# Single-residue variants of a nanobody against a Variovorax DUF4224 protein

The target was a DUF4224 domain-containing protein from Variovorax.

Target sequence: MPMTLLNRLCCAQLPLKIDDQSDIEKCDVLRAAQLIEADLPPVLHQRGRTVYSGQATVMRVTAKGQFAAKQHR

Starting nanobody (VHH) sequence: QVQLVESGGGLVQAGGSLRLSCAASGFISSIVEIAWFRRAPGKEREFVAAIMWSSMSAFYTDSVKGRFTISRDHAKNTVSLQMNSLRPEDTAVYYCATRLNSKLPLYWGQGTRVTVSA

Predicted complex (target, then binder):
């Protein structure tokens, strides 16, 4: 679980735009785990690669996300 | 339409190991990630681990970190979850799930049962 990003999102002003492909990938996992709500850009599949076609927008950290951030060591 | 079939569940003693497999078919070239979730009796489904299909980056919930390993088999369209040092609290139905596009919901397998006895 990308807990460093989750902790940063807990302290950030939301909504927050995310440009970096690696950070968008982490947002994808956090959303799948229901720890955040986010709008992710469409995905392009190129020769077995996943490429996000724009910015992600993190709308909020969920109650589960806030709890997980507090419990993380 | 993507189909996911989990296998490898069973009964194991505490401290033991199991290897779960998630076989994917249909729309394989569009897979973004494969994730494992689990649902213990009377509890909500919880995230266990995920692997990104292209980057092979792996993510784990804290309670399984260091004990479970998620991997993708290059020669097969499968993702494996190696579960070591199993504990009774790991008892659950384990589901694999996948997403084909950032805008689509997760597609779920039917689940495989894991029981860890004391």
């Amino acid at each position: 679980m990308p807990m460093t990003l989750l902790n940063r999102l807990c302290c950030a002003q939301l909504p927050l735009k995310i440009d970096d492909q690696s950070d968008i990938e982490k947002c994808d996992v956090l959303r799948a785990a229901q720890l955040i709500e986010a709008d992710l850009p469409p995905v392009l599949h190129q020769r077995g690669r996943t490429v996000y076609s724009g910015q992600a927008t993190v709308m909020r950290v969920t109650a589960k996300g806030q709890f997980a951030a507090k419990q993380h060591r | 339409q993507v189909q996911l079939v989990e296998s490898g569940g069973g009964l194991v003693q505490a401290g033991g190991s199991l290897r779960l497999s998630c076989a994917a078919s249909g729309f394989i070239s569009s897979i973004v990630e494969i994730a494992w979730f689990r649902r213990a009796p009377g509890k909500e489904r919880e995230f266990v681990a995920a692997i990104m299909w292209s980057s092979m980056s792996a993510f784990y919930t804290d309670s399984v970190k260091g004990r479970f390993t998620i991997s993708r088999d290059h020669a097969k369209n499968t993702v494996s979850l190696q579960m070591n040092s199993l504990r009774p609290e790991d008892t659950a139905v384990y589901y694999c799930a996948t997403r084909l596009n950032s805008k689509l919901p997760l597609y779920w397998g039917q689940g495989t049962r894991v029981t860890v006895s004391a």

All structures and binding outcomes reported here were computed, and none was measured.

## The binder's CDR2

The first step, p.Met56Gly in CDR2 (residues are numbered sequentially along each chain), gave a complex predicted to form far less readily. Met56 had no steady contact with the target, and the variant could not be placed with confidence, so contacts did not explain the loss. Glycine may have made the loop too flexible.

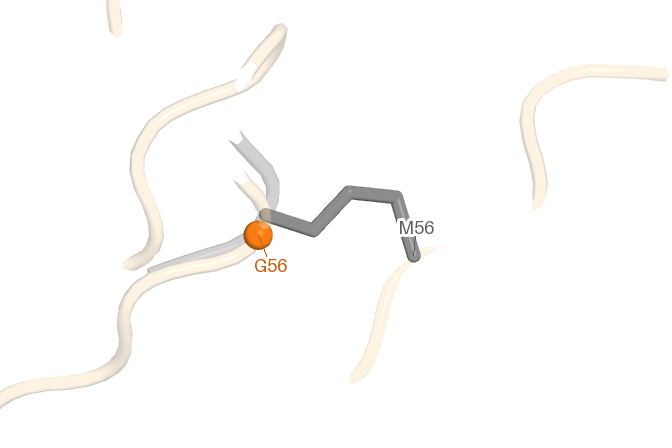
The p.Met56Gly swap, with the old side chain in gray and the new one in orange; target residues, blue in the close-ups, are too distant to appear here. These views use one predicted model apiece and draw its polar contacts as dashes; some don't hold up in repeat predictions, and the text doesn't count them.

The CDR2 swap p.Phe59Tyr appeared strongly detrimental to predicted binding. In the parent, still the starting design, Phe59 lay against target Met1, Pro2, Lys26 and Val29, whereas the variant had no reliable binding mode. Tyrosine adds only a hydroxyl, which this largely nonpolar patch may have been unable to accommodate.

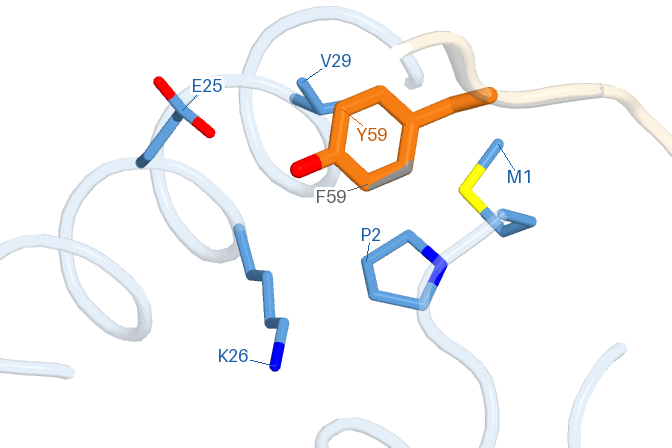
The p.Phe59Tyr variant laid onto the parent's pose, with target Met1, Pro2, Glu25, Lys26 and Val29.

## The binder's CDR3

With p.Arg99Lys, the modelled affinity for the target fell sharply. Binder Arg99 formed a salt bridge with target Asp28, despite lying near the positive charge of target Arg31. Lysine kept the charge but yielded no dependable complex, suggesting that arginine's reach or hydrogen-bonding geometry mattered.

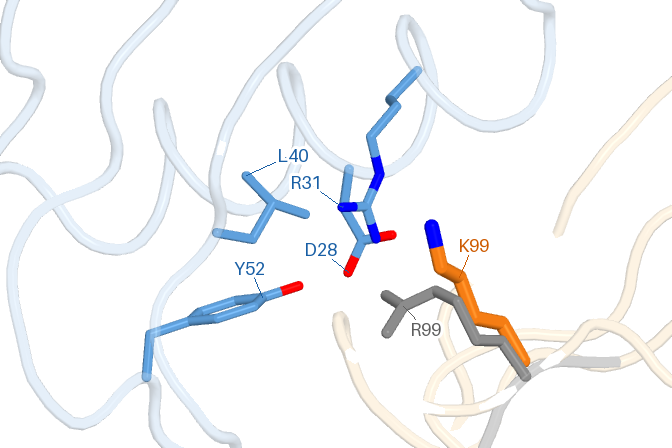
The p.Arg99Lys variant laid onto the parent's pose, with target Asp28, Arg31, Leu40 and Tyr52.

Under p.Leu100Tyr, computed affinity went down steeply. Binder Leu100 made no persistent target contact, and the variant's position on the target was uncertain. The contacts offered no explanation, although a bulky ring could have disturbed the loop that presents Arg99.

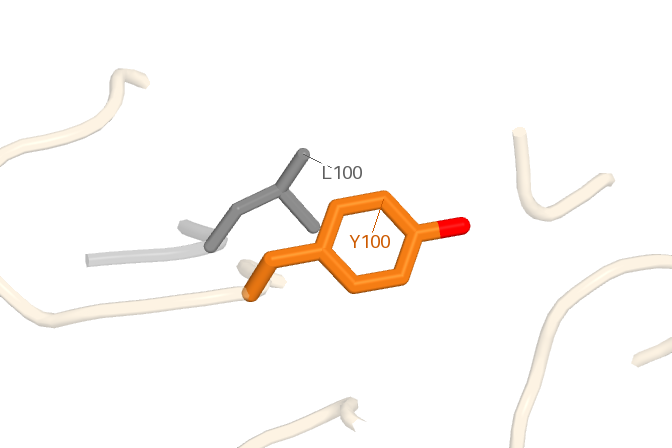
The p.Leu100Tyr swap, with no target residue near enough to draw.

When the binder underwent p.Lys103Thr, its complex with the target was predicted to form more readily. Lys103 had no steady partner on the target, whereas Thr103 rested against Pro42 in a target loop. A short side chain bearing a methyl group plausibly suited the proline ring better than a long, charged one. This variant became the parent.

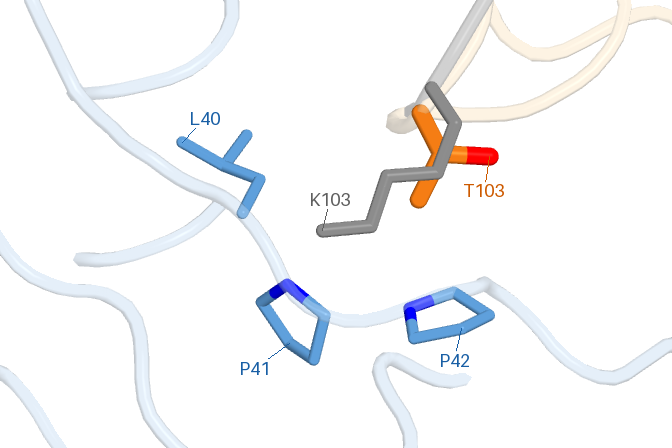
The p.Lys103Thr swap beside target Leu40, Pro41 and Pro42.

## Along the target helix from Glu25 to Ala33

Repeated on the new parent, p.Phe59Tyr again appeared highly detrimental to modelled binding. Binder Phe59 had still been seated on target Met1, Pro2, Lys26 and Val29, and tyrosine again left no trustworthy complex. The apparent intolerance of the hydroxyl thus held in both backgrounds.

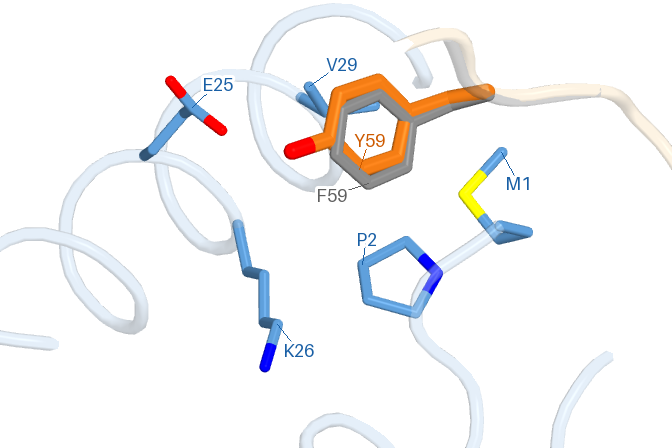
The p.Phe59Tyr variant superimposed on the parent's pose, with target Met1, Pro2, Glu25, Lys26 and Val29.

With p.Ser55Ile in CDR2, the expected affinity fell far below the parent's. Ser55 formed a hydrogen bond with target Glu25, while the variant could not be positioned reliably. Isoleucine has no hydroxyl to offer, and its branched hydrocarbon was probably a poor neighbour for the carboxylate.

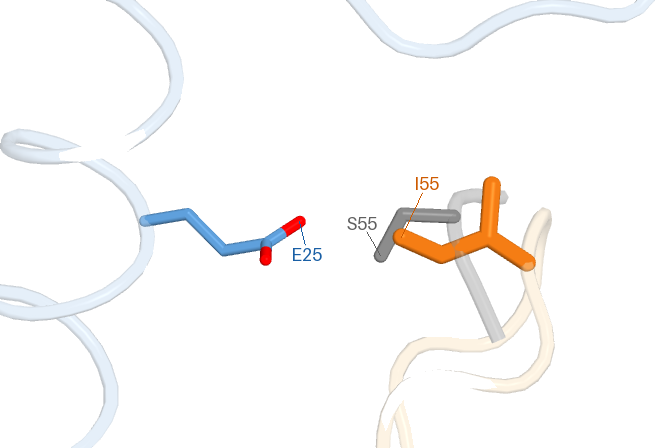
The p.Ser55Ile variant laid onto the parent's pose, with target Glu25.

Under p.Leu106Asp in CDR3, predicted affinity went down by a wide margin. Leu106 had no steady target contact, and Asp106 gained a salt bridge with target Arg31. However, the backbone of binder Ser102 lost its hydrogen bond to that arginine, and target Met1 lost both its packing with binder Phe47 and its backbone hydrogen bond with binder Tyr60. The new ion pair seemed to come at the cost of the wider fit.

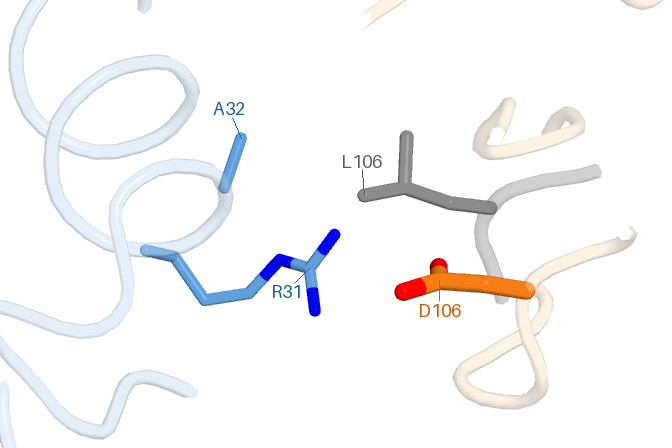
The p.Leu106Asp swap beside target Arg31 and Ala32.

After p.Met52Val in CDR2, the complex was expected to form much less readily. Valine lay against target Glu25 as methionine had, but binder Ser57 lost its hydrogen bond to that glutamate. The long, flexible methionine may have supported the arrangement around Glu25 in a way that a shorter side chain could not.

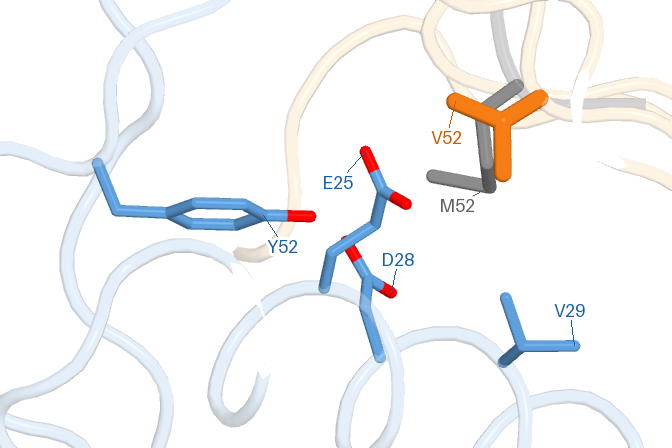
The p.Met52Val swap beside target Glu25, Asp28, Val29 and Tyr52.

The CDR3 swap p.Arg99Gln appeared severely detrimental to computed binding. Glutamine can donate hydrogen bonds but, being neutral, cannot reproduce the salt bridge from Arg99 to target Asp28, and no well-defined complex emerged. Any relief of repulsion from target Arg31 was apparently too small to compensate.

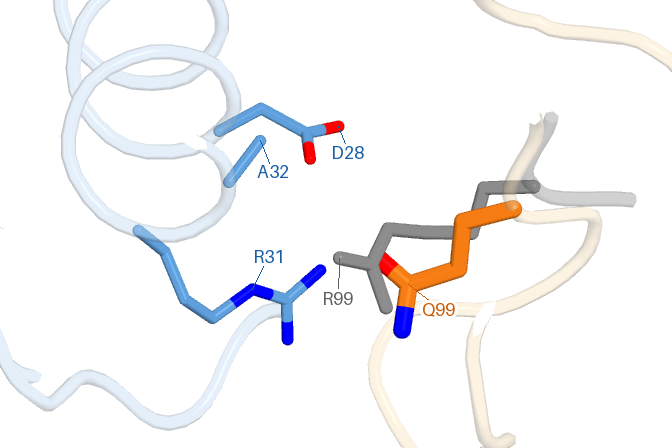
The p.Arg99Gln variant laid onto the parent's pose, with target Asp28, Arg31 and Ala32.

With p.Phe59Leu in CDR2, modelled affinity fell heavily. The parent's phenyl ring covered target Met1, Pro2, Lys26 and Val29, whereas the leucine variant had no convincing placement. Taken with the tyrosine results, this suggested that the patch favored a side chain that was broad and flat as well as nonpolar.

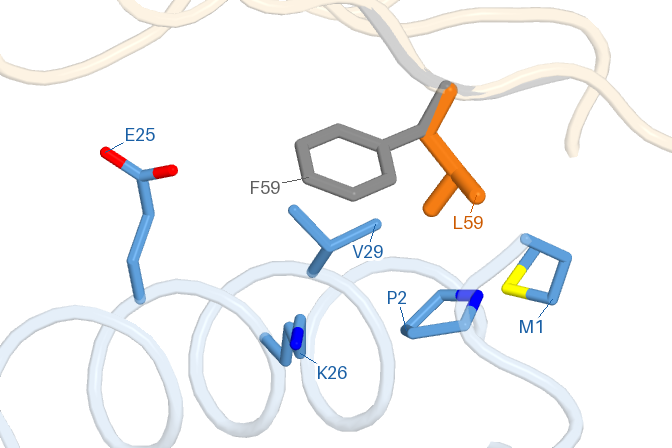
The p.Phe59Leu variant laid onto the parent's pose, with target Met1, Pro2, Glu25, Lys26 and Val29.

Under p.Arg99Trp in CDR3, expected affinity went down greatly. Tryptophan offered bulk and a planar group but no charge to pair with target Asp28, and the binding mode was left unresolved. Since neither lysine nor glutamine had substituted for arginine, the site probably depended on charge and shape together.

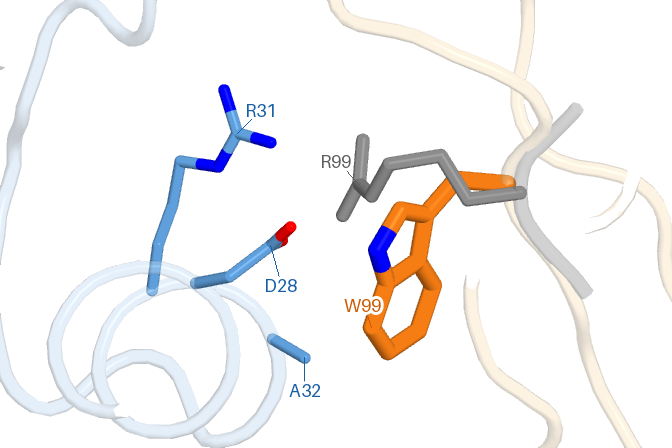
The p.Arg99Trp variant laid onto the parent's pose, with target Asp28, Arg31 and Ala32.

When the binder underwent p.Glu33Lys in CDR1, the complex was predicted to form less readily. Glu33 had placed a negative charge close to target Asp28, while Lys33 packed against that aspartate and formed a salt bridge with it. These seemingly better contacts did not explain the decline. One possibility was an excess of positive charge in a region already occupied by binder Arg99 and target Arg31.

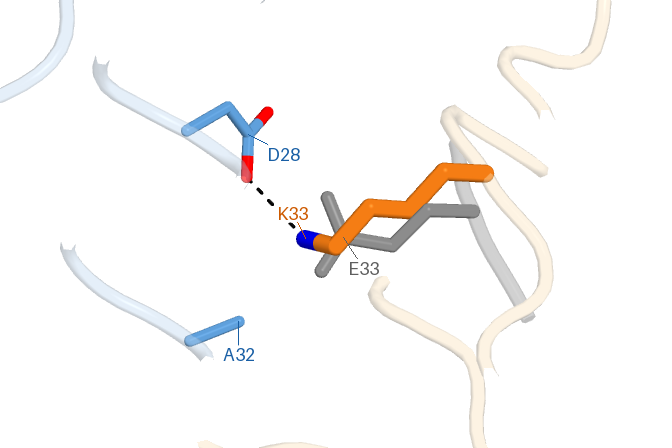
The p.Glu33Lys swap beside target Asp28 and Ala32.

The CDR2 swap p.Met52Ala appeared very detrimental to predicted binding. It removed most of the side chain that had lain against target Glu25, and the variant could not be placed with any certainty. As with valine, the result pointed to a need for side-chain length here.

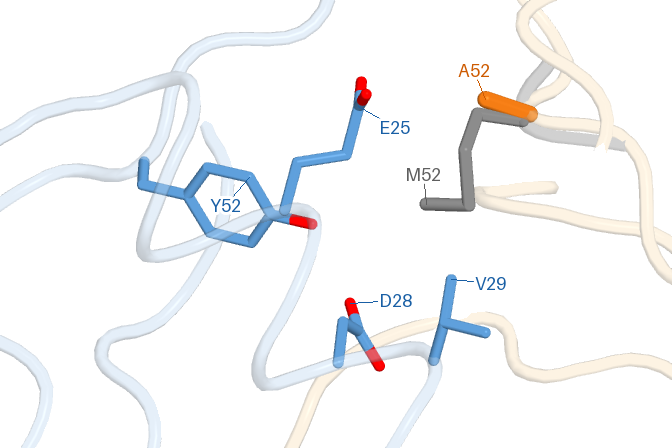
The p.Met52Ala variant laid onto the parent's pose, with target Glu25, Asp28, Val29 and Tyr52.

## The target's strands and the adjoining helix face

With p.Ser54Arg in CDR2, computed affinity fell steeply. Ser54 sat against Thr50 in a target strand and formed a hydrogen bond with its backbone, whereas arginine gave no credible complex. So close an approach to the target's main chain probably left little room for a long, charged residue.

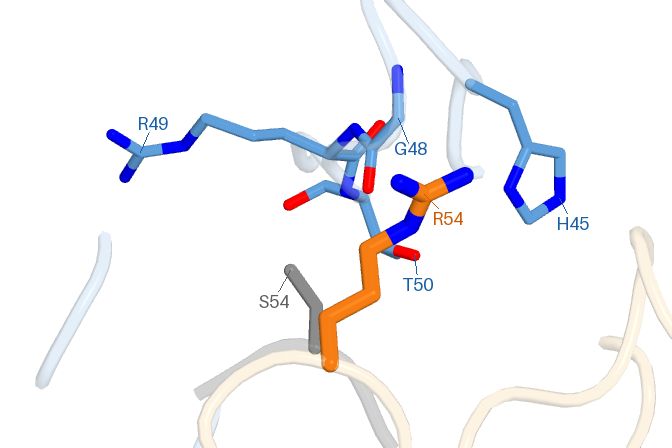
The p.Ser54Arg variant laid onto the parent's pose, with target His45, Gly48, Arg49 and Thr50.

Under p.Pro105Asp in CDR3, predicted affinity went up. Neither residue held a steady target contact, but the neighbouring contacts changed. Binder Leu104 came to lie against target Arg31 and Leu40, and its backbone formed a hydrogen bond with Arg31. In exchange, binder Ser102 gave up its backbone bond to Arg31 and its packing against Leu40, and binder Asn101 lost its hydrogen bond to the backbone of target Val43.

Proline restricts backbone geometry, so its removal may have let the loop settle into a better fit. The variant, carrying p.Lys103Thr/p.Pro105Asp, became the parent.

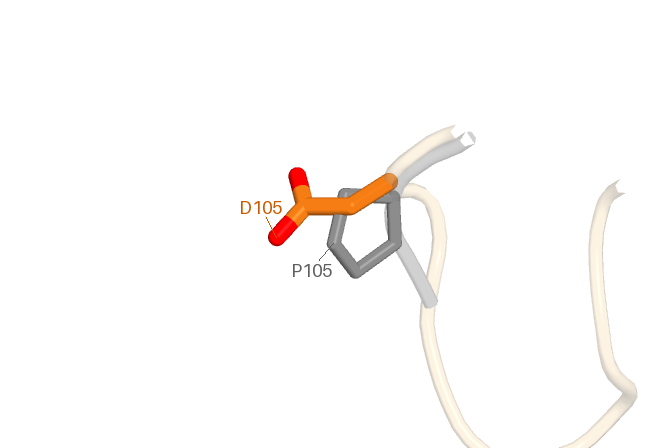
The p.Pro105Asp swap, with no target residue near enough to draw.

After p.Glu33Leu in CDR1, the complex was expected to form more readily. Leucine removed the like-charge pairing with target Asp28 and packed against that residue instead. Binder Arg99 now touched target Leu40 and was no longer close to the charge of target Arg31. Binder Asn101 regained its bond to the backbone of target Val43, and binder Leu106 met target Ala32.

Lysine had also removed the negative charge, on an earlier parent, yet had ranked lower. The benefit therefore seemed to lie in a neutral side chain that packed against the aspartate and left the ion pairing to Arg99. This swap was carried forward.

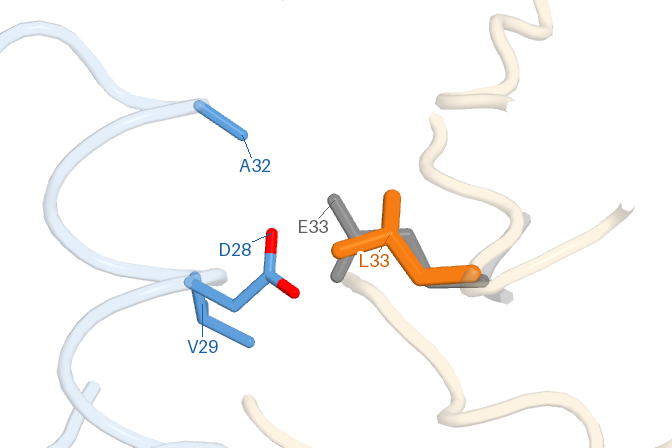
The p.Glu33Leu swap beside target Asp28, Val29 and Ala32.

The CDR3 swap p.Asp105Tyr appeared inconsequential for modelled binding. In the parent, Asp105 only grazed target Arg31, and Tyr105 made no steady contact. That such different residues performed about equally suggested that the earlier gain came from removing proline more than from adding a charge. The parent kept Asp105.

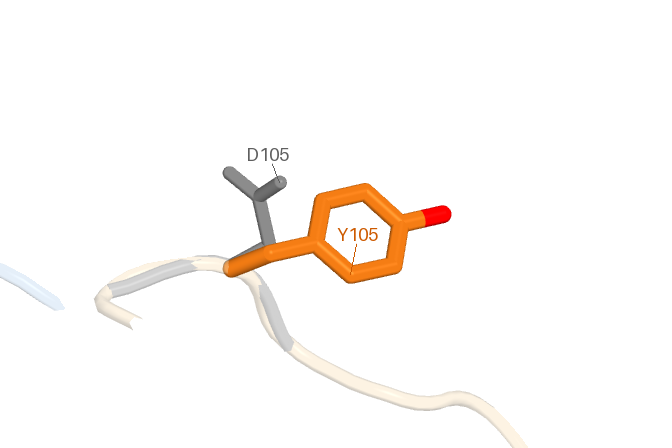
The p.Asp105Tyr swap, with no target residue near enough to draw.

With p.Val32Ile in CDR1, predicted affinity stayed about where it was. Both side chains rested on target Val43, although binder Arg99 lost its packing against target Leu40 in the variant. This nonpolar contact seemed to accept an extra carbon without net benefit, and Val32 was retained.

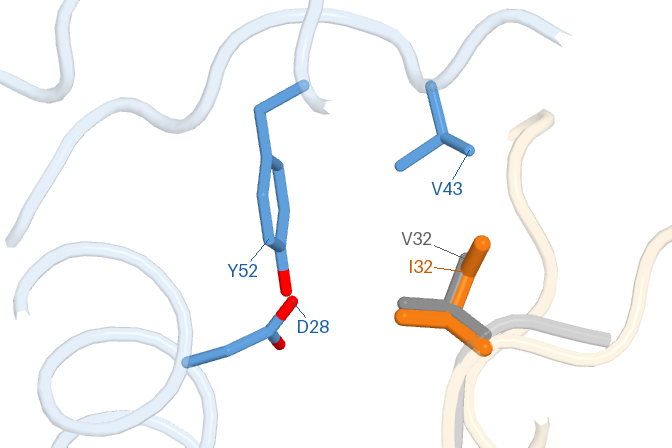
The p.Val32Ile swap beside target Asp28, Val43 and Tyr52.

## The interface as a whole

The highest-ranked design in the series carried p.Glu33Leu/p.Lys103Thr/p.Pro105Asp. Its predicted binding was far better than that of the starting design, and its interface was modelled with confidence.

Final sequence: QVQLVESGGGLVQAGGSLRLSCAASGFISSIVLIAWFRRAPGKEREFVAAIMWSSMSAFYTDSVKGRFTISRDHAKNTVSLQMNSLRPEDTAVYYCATRLNSTLDLYWGQGTRVTVSA

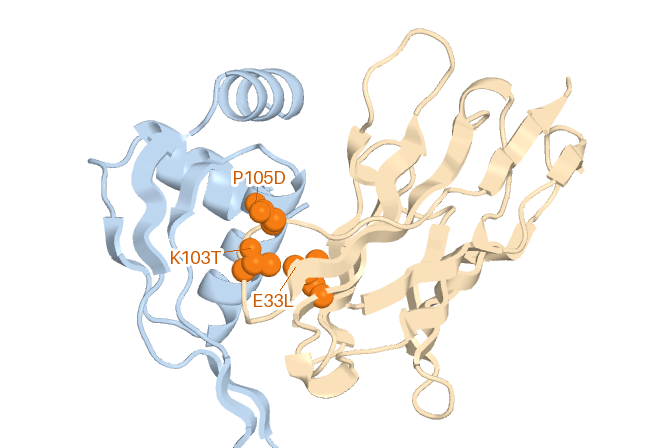
The whole final complex, with the target in pale blue, the binder in pale orange and the side chains that differ from the start as orange spheres.

The predictions favored a binder anchored on the target helix from Glu25 to Ala33. Binder position 59 called for phenylalanine against target Pro2, Lys26 and Val29, and position 99 for arginine paired with target Asp28. Target Glu25 was best served by the long side chain of binder Met52 and hydrogen bonds from Ser55 and Ser57, while the small, polar binder Ser54 suited target Thr50. Framework residues also took part, though they were not varied: Phe47 lay against target Met1, Val29 and Ala33, and Tyr60 and Asp62 formed hydrogen bonds with target Met1 and His72, respectively.

Around this core, the predictions preferred neutral leucine at binder position 33 beside target Asp28, and accepted either valine or isoleucine at 32 against target Val43. In CDR3 they favored threonine over lysine at 103, although its contact with target Pro42 was not a feature of the final interface. Aspartate or tyrosine served at 105, and in the preferred loop arrangement binder Asn101 met target Val43, Leu104 met target Arg31 and Leu40, and Leu106 met target Ala32.

The predictions argued against replacing the binder's Phe59 or Arg99, shortening Met52, or putting bulky residues at 54 or 55. They also disfavored glycine at 56, tyrosine at 100 and proline at 105, even though these positions had no steady target contact. Nor did they reward adding a charge simply to match a nearby opposite one: Lys33 and Asp106 each gave the binder a new salt bridge, and each lowered its predicted affinity.